Side-chain replacements in an antibody Fv against a DUF3298 domain-containing protein

The target, a DUF3298 domain-containing protein from Jeotgalicoccus, whose residues carry no prefix: MIFANGDKVITYQDDASVIKNIKAQYDQEALKVNNPYIGEVAFTKNTVSFYYDPVEVMENENTIEPANYIISIVEPMLDSVSEGK

The starting Fv, with heavy (H:) and light (L:) chains each numbered sequentially: VH: EVQLVESGGGLVQPGGSLRLSCAASGFTLDESAIHWVRQAPGKGLEWVASISFAYGFTYYADSVKGRFTISADTSKNTAYLQMNSLRAEDTAVYYCARLTVVPSYSGDDSGGYWGQGTLVTVSS VL: DIQMTQSPSSLSASVGDRVTITCRASQSIYYLLAWYQQKPGKAPKLLIYSATSLQSGVPSRFSGSRSGTDFTLTISSLQPEDFATYYCQQGSSLPYTFGQGTKVEIK

Predicted starting complex, target first:
Amino acid sequence: MIFANGDKVITYQDDASVIKNIKAQYDQEALKVNNPYIGEVAFTKNTVSFYYDPVEVMENENTIEPANYIISIVEPMLDSVSEGK
Amino acid sequence: EVQLVESGGGLVQPGGSLRLSCAASGFTLDESAIHWVRQAPGKGLEWVASISFAYGFTYYADSVKGRFTISADTSKNTAYLQMNSLRAEDTAVYYCARLTVVPSYSGDDSGGYWGQGTLVTVSS
Amino acid sequence: DIQMTQSPSSLSASVGDRVTITCRASQSIYYLLAWYQQKPGKAPKLLIYSATSLQSGVPSRFSGSRSGTDFTLTISSLQPEDFATYYCQQGSSLPYTFGQGTKVEIK
Repeated sequence: MIFANGDKVITYQDDASVIKNIKAQYDQEALKVNNPYIGEVAFTKNTVSFYYDPVEVMENENTIEPANYIISIVEPMLDSVSEGK
Repeated sequence: EVQLVESGGGLVQPGGSLRLSCAASGFTLDESAIHWVRQAPGKGLEWVASISFAYGFTYYADSVKGRFTISADTSKNTAYLQMNSLRAEDTAVYYCARLTVVPSYSGDDSGGYWGQGTLVTVSS
Repeated sequence: DIQMTQSPSSLSASVGDRVTITCRASQSIYYLLAWYQQKPGKAPKLLIYSATSLQSGVPSRFSGSRSGTDFTLTISSLQPEDFATYYCQQGSSLPYTFGQGTKVEIK
């Protein structure tokens, strides 16, 4: 499940095994989170969170709801990893 | 309870002006965008303008740029649409709405709130 | 601008029928799509958000699905109160755009 967690964070929540797999790929640099608006990526047991700059997104991407834009970047990437849990 | 209430519609001649209001209650406008969407008689929905209160960004459809101005007064929890140089094709019911297509942290409270609409008629 | 092509423009169906309505986006919008129901003289009512998520208080006979840029609203068993016009809306980028609408008539 992916959702907006305030106005600066997008959070993906899933079973711990899925999050562990995502973290493993992130630590090995197999999961590319190379986007100018996304800074910190933080993990808990059941979540991964993407911190972003809403002002930079709104200034550059013609959107007034920057979370929608960030989801459009991260969701496809996460779908490819979360299959086969 | 979340509520949006539009007002200020009416009959106006081409070239005239109107100011629409959207009074919000049950939430603050500080982290939300408010959108104006219009529907001409017998036609579909057309996005018109948006404002982010927290960041001060405003956006307009090409059909209204330079003629319409969206603004807000946070002390009154109210958004406004100033419509100048009105044309016959601006005739529509105008809705204010929260247009969110993603879930928020608190579940399904991120959108789906529309006012009742206010009719603007631009006719000679 | 992202064009939303909605079909059919109208349909007639009997109570109990399964009804499907489709929208196609002119470019990827991921899951950033909503479905609305609008009855005459009323504001649009949100049915589905994030392409597949049912809004609170909406009957479970309504569902949404996505395949790439193709989105479907399904009413599994049409009821008399489902007479309305239905719109899809993309929320990916401004200008936010709506499908042209589908008028559903009950036989």

All structures and binding outcomes here come from computational prediction, and none has been measured.

The first variant is H:T100S in CDR-H3, where the threonine only grazes the target's E65. Predicted affinity is essentially unchanged. Serine grazes E65 too, so the missing methyl seems to matter little. The starting design remains the reference.

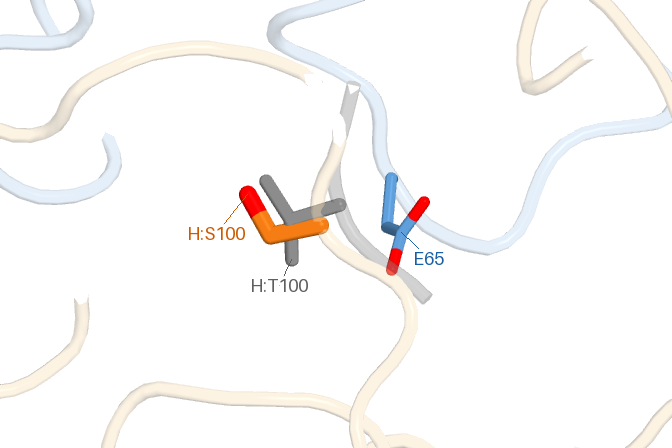
H:T100S near the target's E65, with the old side chain gray, the new one orange and target residues blue. Each close-up shows one of several predicted models, with close polar atoms joined by dashes; the text counts only contacts that most of the models share.

In CDR-L1, L:L32H replaces a leucine resting on N68 in a target helix. The modelled interaction gets much stronger, and this variant becomes the reference. Histidine keeps the packing and adds a hydrogen bond to the N68 backbone, which H:V101 now complements with a backbone hydrogen bond to the same target residue. Better polar pairing around N68 probably outweighs the losses elsewhere, including the bond from H:H35 to E65.

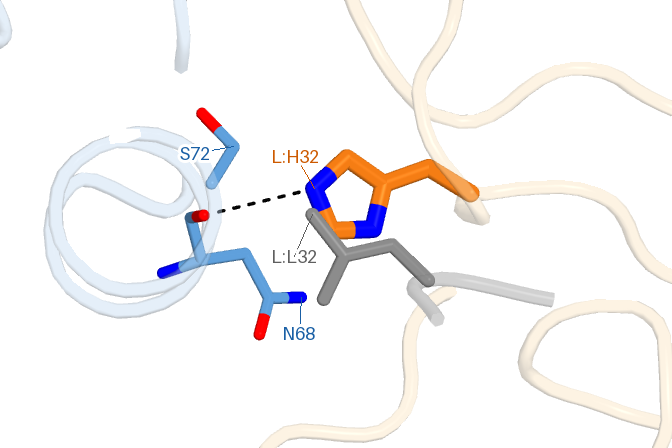
L:L32H with the target's N68 and S72.

H:S52Y puts an aromatic ring in CDR-H2 where serine touches I64. Predicted affinity holds level, and the replacement is not kept. Tyrosine covers M58 as well as I64, but H:Y59 loses its hydrogen bond to the T63 backbone, perhaps cancelling the gain.

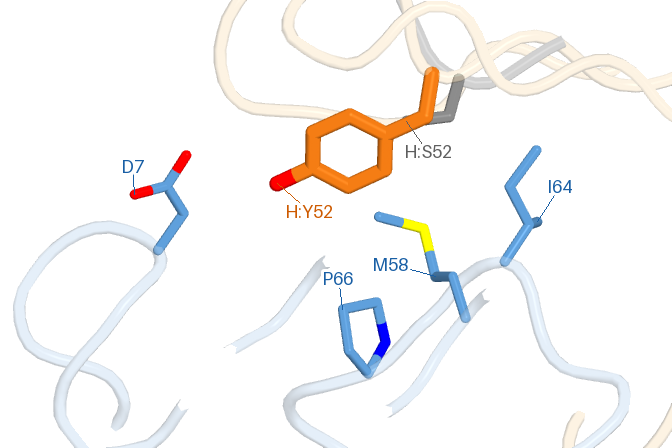
H:S52Y with the target's D7, M58, I64 and P66.

That same H:Y59, which also lies against I64, is the site of H:Y59V. Predicted affinity decreases sharply. Valine makes no lasting contact, presumably because it is too short to reach this target loop and has no hydroxyl to offer its backbone.

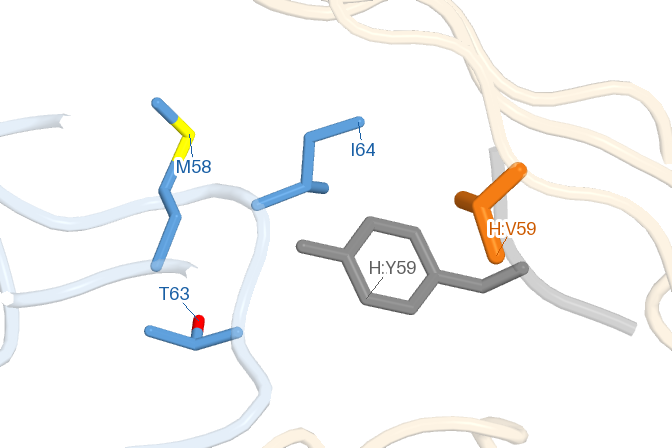
H:Y59V with the target's M58, T63 and I64.

The next variant combines H:A33M, H:S52K, H:Y55V and H:Y59W. The original residues at H:33, H:52 and H:59 gather around I64, with H:Y59 also bonded to the T63 backbone, while H:Y55 hydrogen-bonds to D7 and covers P54, V55 and M58. The modelled interaction becomes far weaker, and the binder cannot be placed reliably. Crowding around I64 and loss of the tyrosine contacts are plausible causes, but cannot be separated.

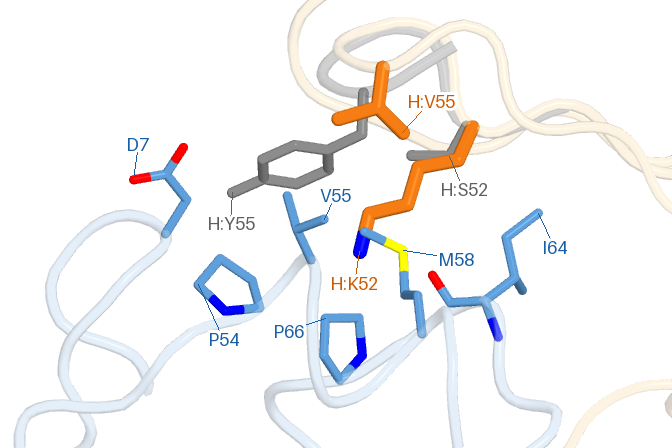
H:Y55V and H:S52K laid onto the reference's pose, with the target's D7, P54, V55, M58, I64 and P66.

H:A33D, H:P103W, L:S93T and L:L94H also come together. H:A33 touches I64, and H:P103 sits on F3 and I71 while pairing with the backbone of A4 in a target strand. L:S93 brushes N62, to which the L:L94 backbone is hydrogen-bonded. Predicted affinity decreases steeply, again without a trustworthy pose. A charge beside hydrophobic I64 or a bulky ring at the strand could be responsible, though neither is tested alone.

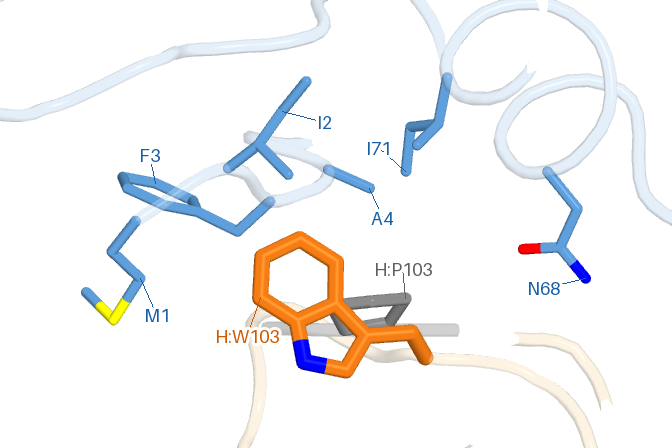
H:P103W with the target's M1, I2, F3, A4, N68 and I71.

H:Y105P exchanges a CDR-H3 tyrosine lying over M1 and F3 for proline. The modelled interaction stays about as strong, and the reference stands. Proline still touches F3, suggesting that the aromatic ring and its reach to M1 are dispensable.

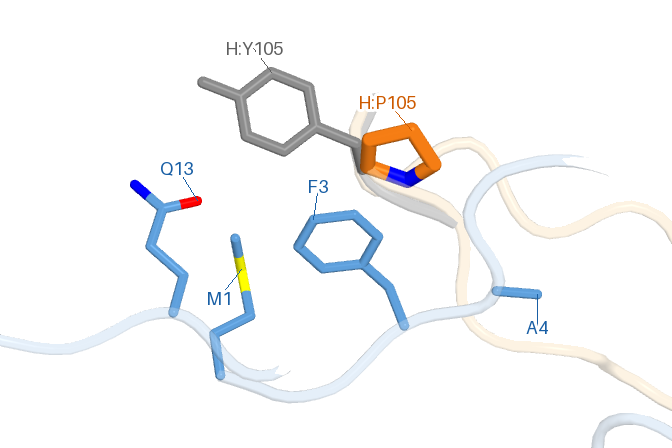
H:Y105P with the target's M1, F3, A4 and Q13.

H:Y55H shortens the aromatic residue that bonds to D7 and covers P54, V55 and M58. A large decrease in predicted affinity follows. Histidine retains the contacts on the helix but loses D7 altogether, and the CDR-H3 contacts rearrange. The likely lesson is that this position needs the reach of the tyrosine hydroxyl to the carboxylate.

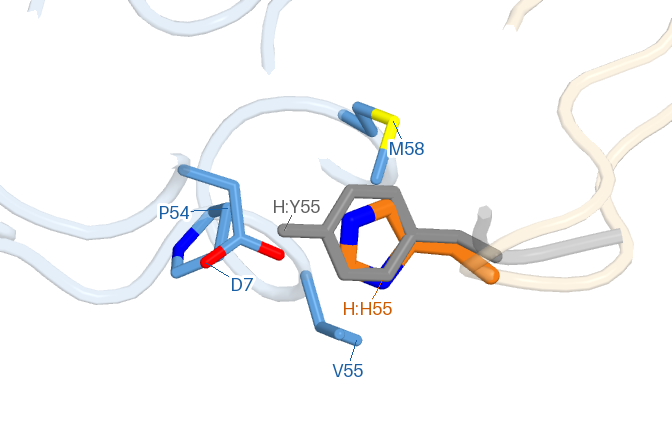
H:Y55H with the target's D7, P54, V55 and M58.

H:Y105A trims the tyrosine over M1 and F3 to a methyl group. Predicted affinity hardly moves, and the tyrosine stays. Alanine keeps the F3 contact, which, as with proline, appears to be enough.

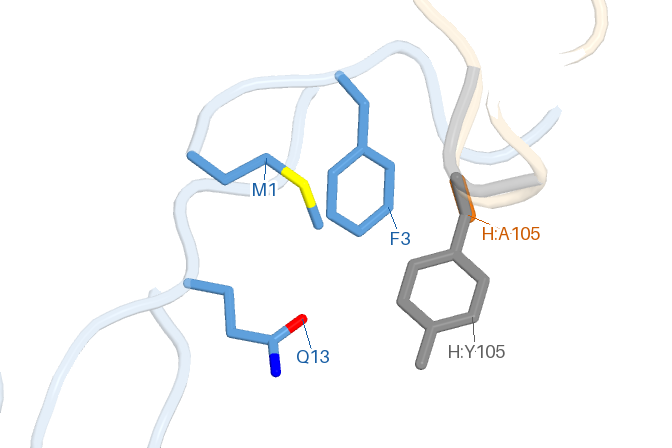
H:Y105A with the target's M1, F3 and Q13.

Another variant carries H:S50A, L:Y30S, L:S92T and L:L94N. H:S50 and L:S92 lie just within reach of I64 and T63 respectively, and L:L94 holds N62 through its backbone. L:Y30 rests on S72 and P76 and hydrogen-bonds to E75. The modelled interaction gets much weaker. H:A50 packs against I64, and L:T92, L:N94 and L:Y96 form new hydrogen bonds along the target loop, but L:S30 retains only S72. Losing the tyrosine's hold on the helix is a reasonable suspect, although the other replacements may contribute.

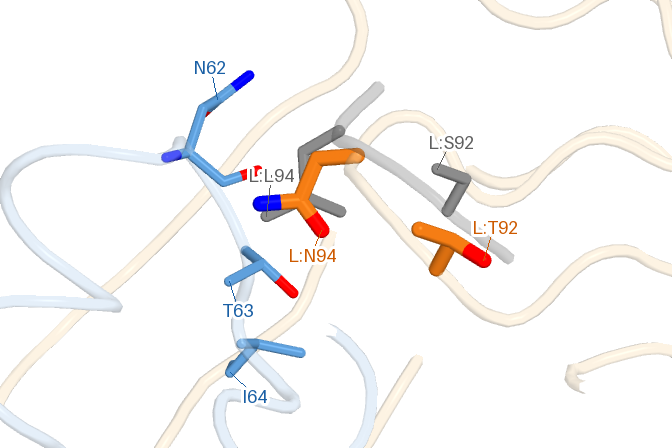
L:L94N and L:S92T with the target's N62, T63 and I64.

H:S52Y now returns alongside H:V102I, L:H32L and L:S53R. In the reference, H:S52 touches I64, H:V102 skims A4, E65, A67 and N68, L:H32 bonds to the N68 backbone, and L:S53 in CDR-L2 has no consistent contact. Predicted affinity increases, and this set becomes the reference. The pose shifts, with H:Y52 covering M58, I64 and P66, and H:I102 reaching F3, A4 and I71. The restored L:L32 lies on N68, Y69 and S72, L:R53 forms salt bridges with E75 and D79, and H:H35 regains its bond to E65. Fuller hydrophobic packing and complementary charge could both help, but no replacement earns individual credit, and H:S52Y was neutral alone.

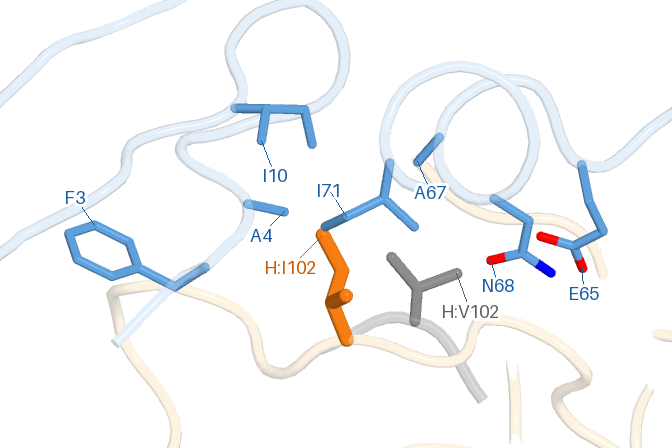
H:V102I with the target's F3, A4, I10, E65, A67, N68 and I71.

L:Y31K replaces a CDR-L1 tyrosine that makes no persistent contact in this pose. The modelled interaction gets stronger, making this variant the reference. Lysine only approaches E75 and D79, so the gain may come from general attraction to that acidic patch. Contacts also adjust elsewhere, with H:I102 settling on A67 and N68 and H:Y59 bonding to the M58 backbone.

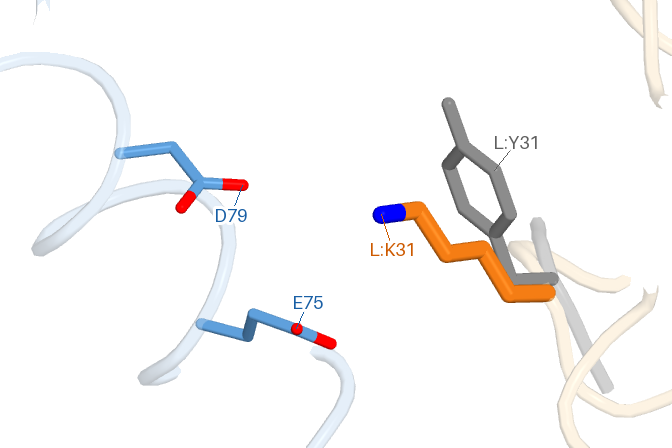
L:Y31K near the target's E75 and D79, with the previous binder laid onto the new pose.

H:F57W enlarges a CDR-H2 ring nestled among V55, M58, E59 and I64. Predicted affinity decreases. Tryptophan keeps M58 and E59 but leaves V55 and I64, probably because the wider ring cannot sit the same way between helix and loop.

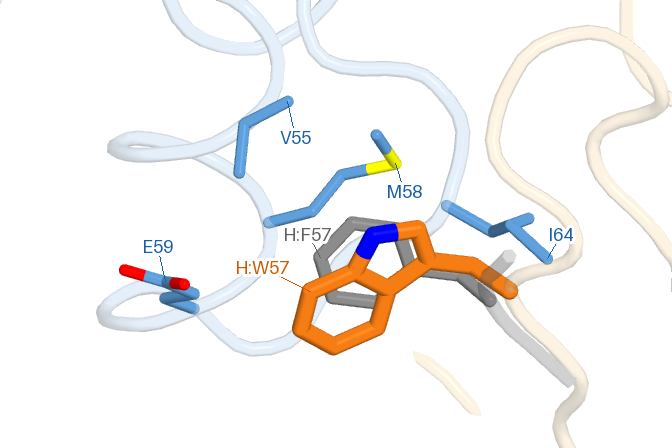
H:F57W with the target's V55, M58, E59 and I64.

In CDR-H1, H:A33V adds bulk to the alanine against I64. There is no appreciable change in predicted affinity, and alanine is retained. Valine reaches E65 too, but H:H35 and L:Y96 give up some packing on that loop, which looks like an even trade.

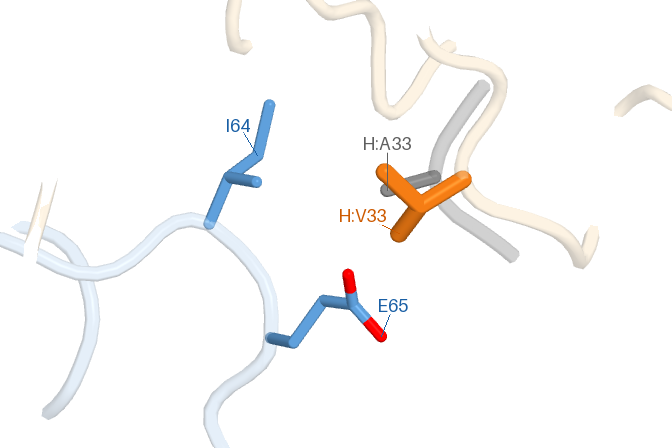
H:A33V with the target's I64 and E65.

H:F57Y, H:S104G, L:L32N and L:S93I are introduced as a group. H:F57 contacts V55, M58, E59 and I64, and L:L32 rests on N68, whereas H:S104 only skirts F3 and A4, and L:S93 skirts N62. The modelled interaction gets considerably weaker. H:Y57 gains a hydrogen bond to E59 but loses I64, L:N32 scarcely reaches N68, and H:I102 comes off I71. L:I93 does pack on N62. Reduced packing elsewhere, or a looser CDR-H3 with glycine, could explain the result, but the effects are entangled.

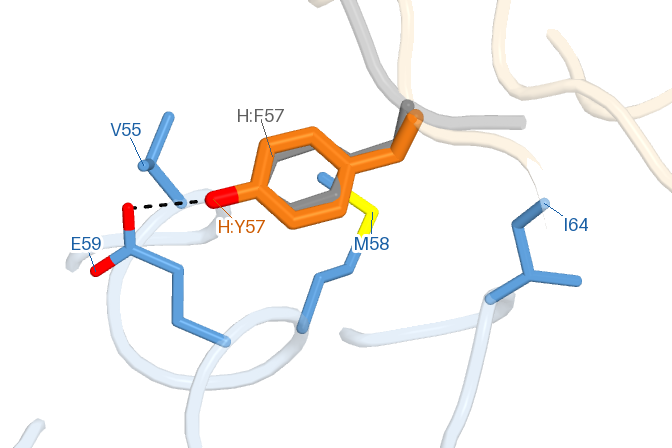
H:F57Y with the target's V55, M58, E59 and I64.

H:P103V replaces the proline that lies on F3 and pairs with the A4 backbone. Here the modelled interaction weakens. Valine preserves the F3 contact, but the backbone hydrogen bond disappears and neighbouring H:I102 leaves A67. Proline probably holds CDR-H3 in a shape suited to the target's strand.

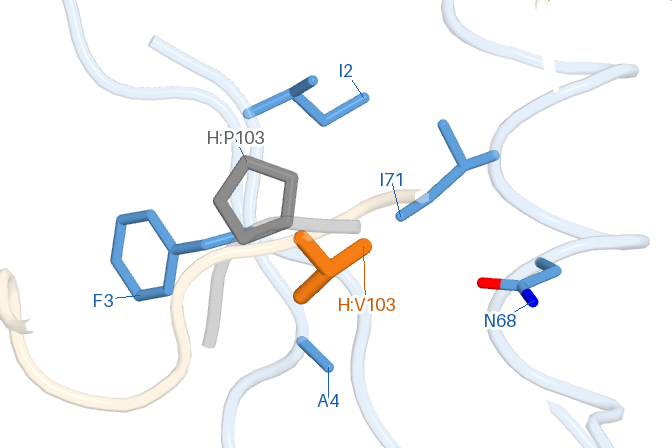
H:P103V with the target's I2, F3, A4, N68 and I71.

L:K31N puts a short, neutral amide in place of the lysine near E75 and D79. Predicted affinity decreases markedly. Asparagine just brushes S72 and E75, and L:Y30 loses its hydrogen bond to E75, although L:R53 picks up a salt bridge there. Since lysine outperforms both tyrosine and asparagine, its charge seems to matter, though its slight direct contacts do not explain so large a drop.

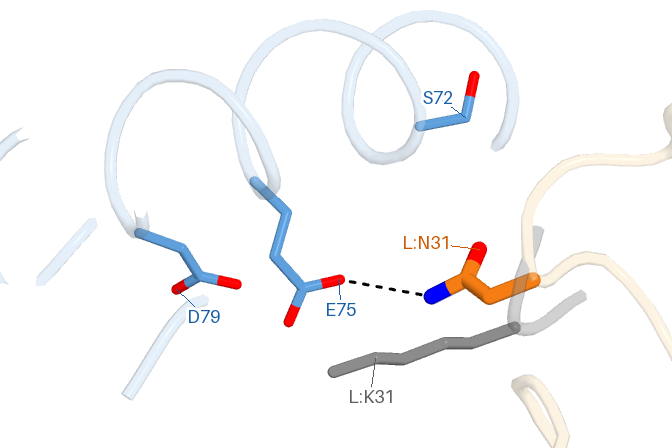
L:K31N with the target's S72, E75 and D79.

H:Y105R replaces the tyrosine, which in this reference touches F3 and N5 and pairs with the A4 backbone. The modelled interaction is about the same, so the reference is kept. Arginine preserves these contacts and adds a hydrogen bond to N5 without evident benefit, consistent with a position largely indifferent to its side chain.

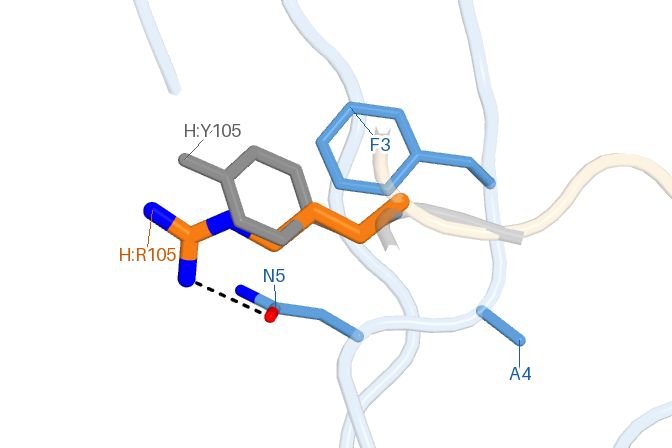
H:Y105R with the target's F3, A4 and N5.

The best design overall is the L:Y31K variant, which differs from the start by H:S52Y, H:V102I, L:Y31K and L:S53R, with leucine back at L:32. Its interface is confidently modelled, and its predicted affinity is far higher than that of the starting design.

Its sequence is: VH: EVQLVESGGGLVQPGGSLRLSCAASGFTLDESAIHWVRQAPGKGLEWVASIYFAYGFTYYADSVKGRFTISADTSKNTAYLQMNSLRAEDTAVYYCARLTVIPSYSGDDSGGYWGQGTLVTVSS VL: DIQMTQSPSSLSASVGDRVTITCRASQSIYKLLAWYQQKPGKAPKLLIYSATRLQSGVPSRFSGSRSGTDFTLTISSLQPEDFATYYCQQGSSLPYTFGQGTKVEIK

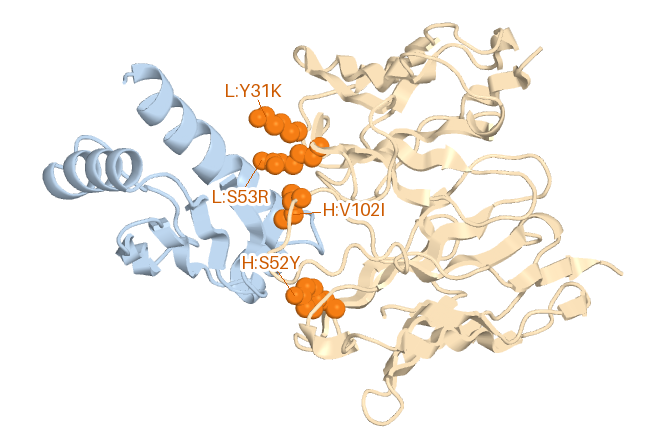
The whole final complex, with the target pale blue, the binder pale orange and side chains that differ from the start as orange spheres.

Against this target, the predictions favor an aromatic CDR-H2 over V55, M58 and I64. That means tyrosine at H:55 to reach D7, phenylalanine at H:57, and tyrosine at H:59 to cover I64 and bond to the nearby backbone. They also favor proline at H:103, pairing with the target's strand at A4, and lysine at L:31, facing E75 and D79. H:Y52, H:I102 and L:R53 are supported only as part of a group, and the arginine's salt bridges do not persist in the final model.

In that model, H:H35 and L:Y96 hold E65, the L:L94 backbone holds N62, and L:Y30 lies along the helix and bonds to E75. Both leucine and histidine at L:32 can cover N68, with histidine preferred in the starting background. H:105 accepts very different side chains, and H:33 and H:100 tolerate the modest changes tried. The predictions argue against shortening H:Y55 or H:Y59, enlarging H:F57 to tryptophan, replacing H:P103 or removing the charge at L:31, and against trading established packing for extra hydrogen bonds.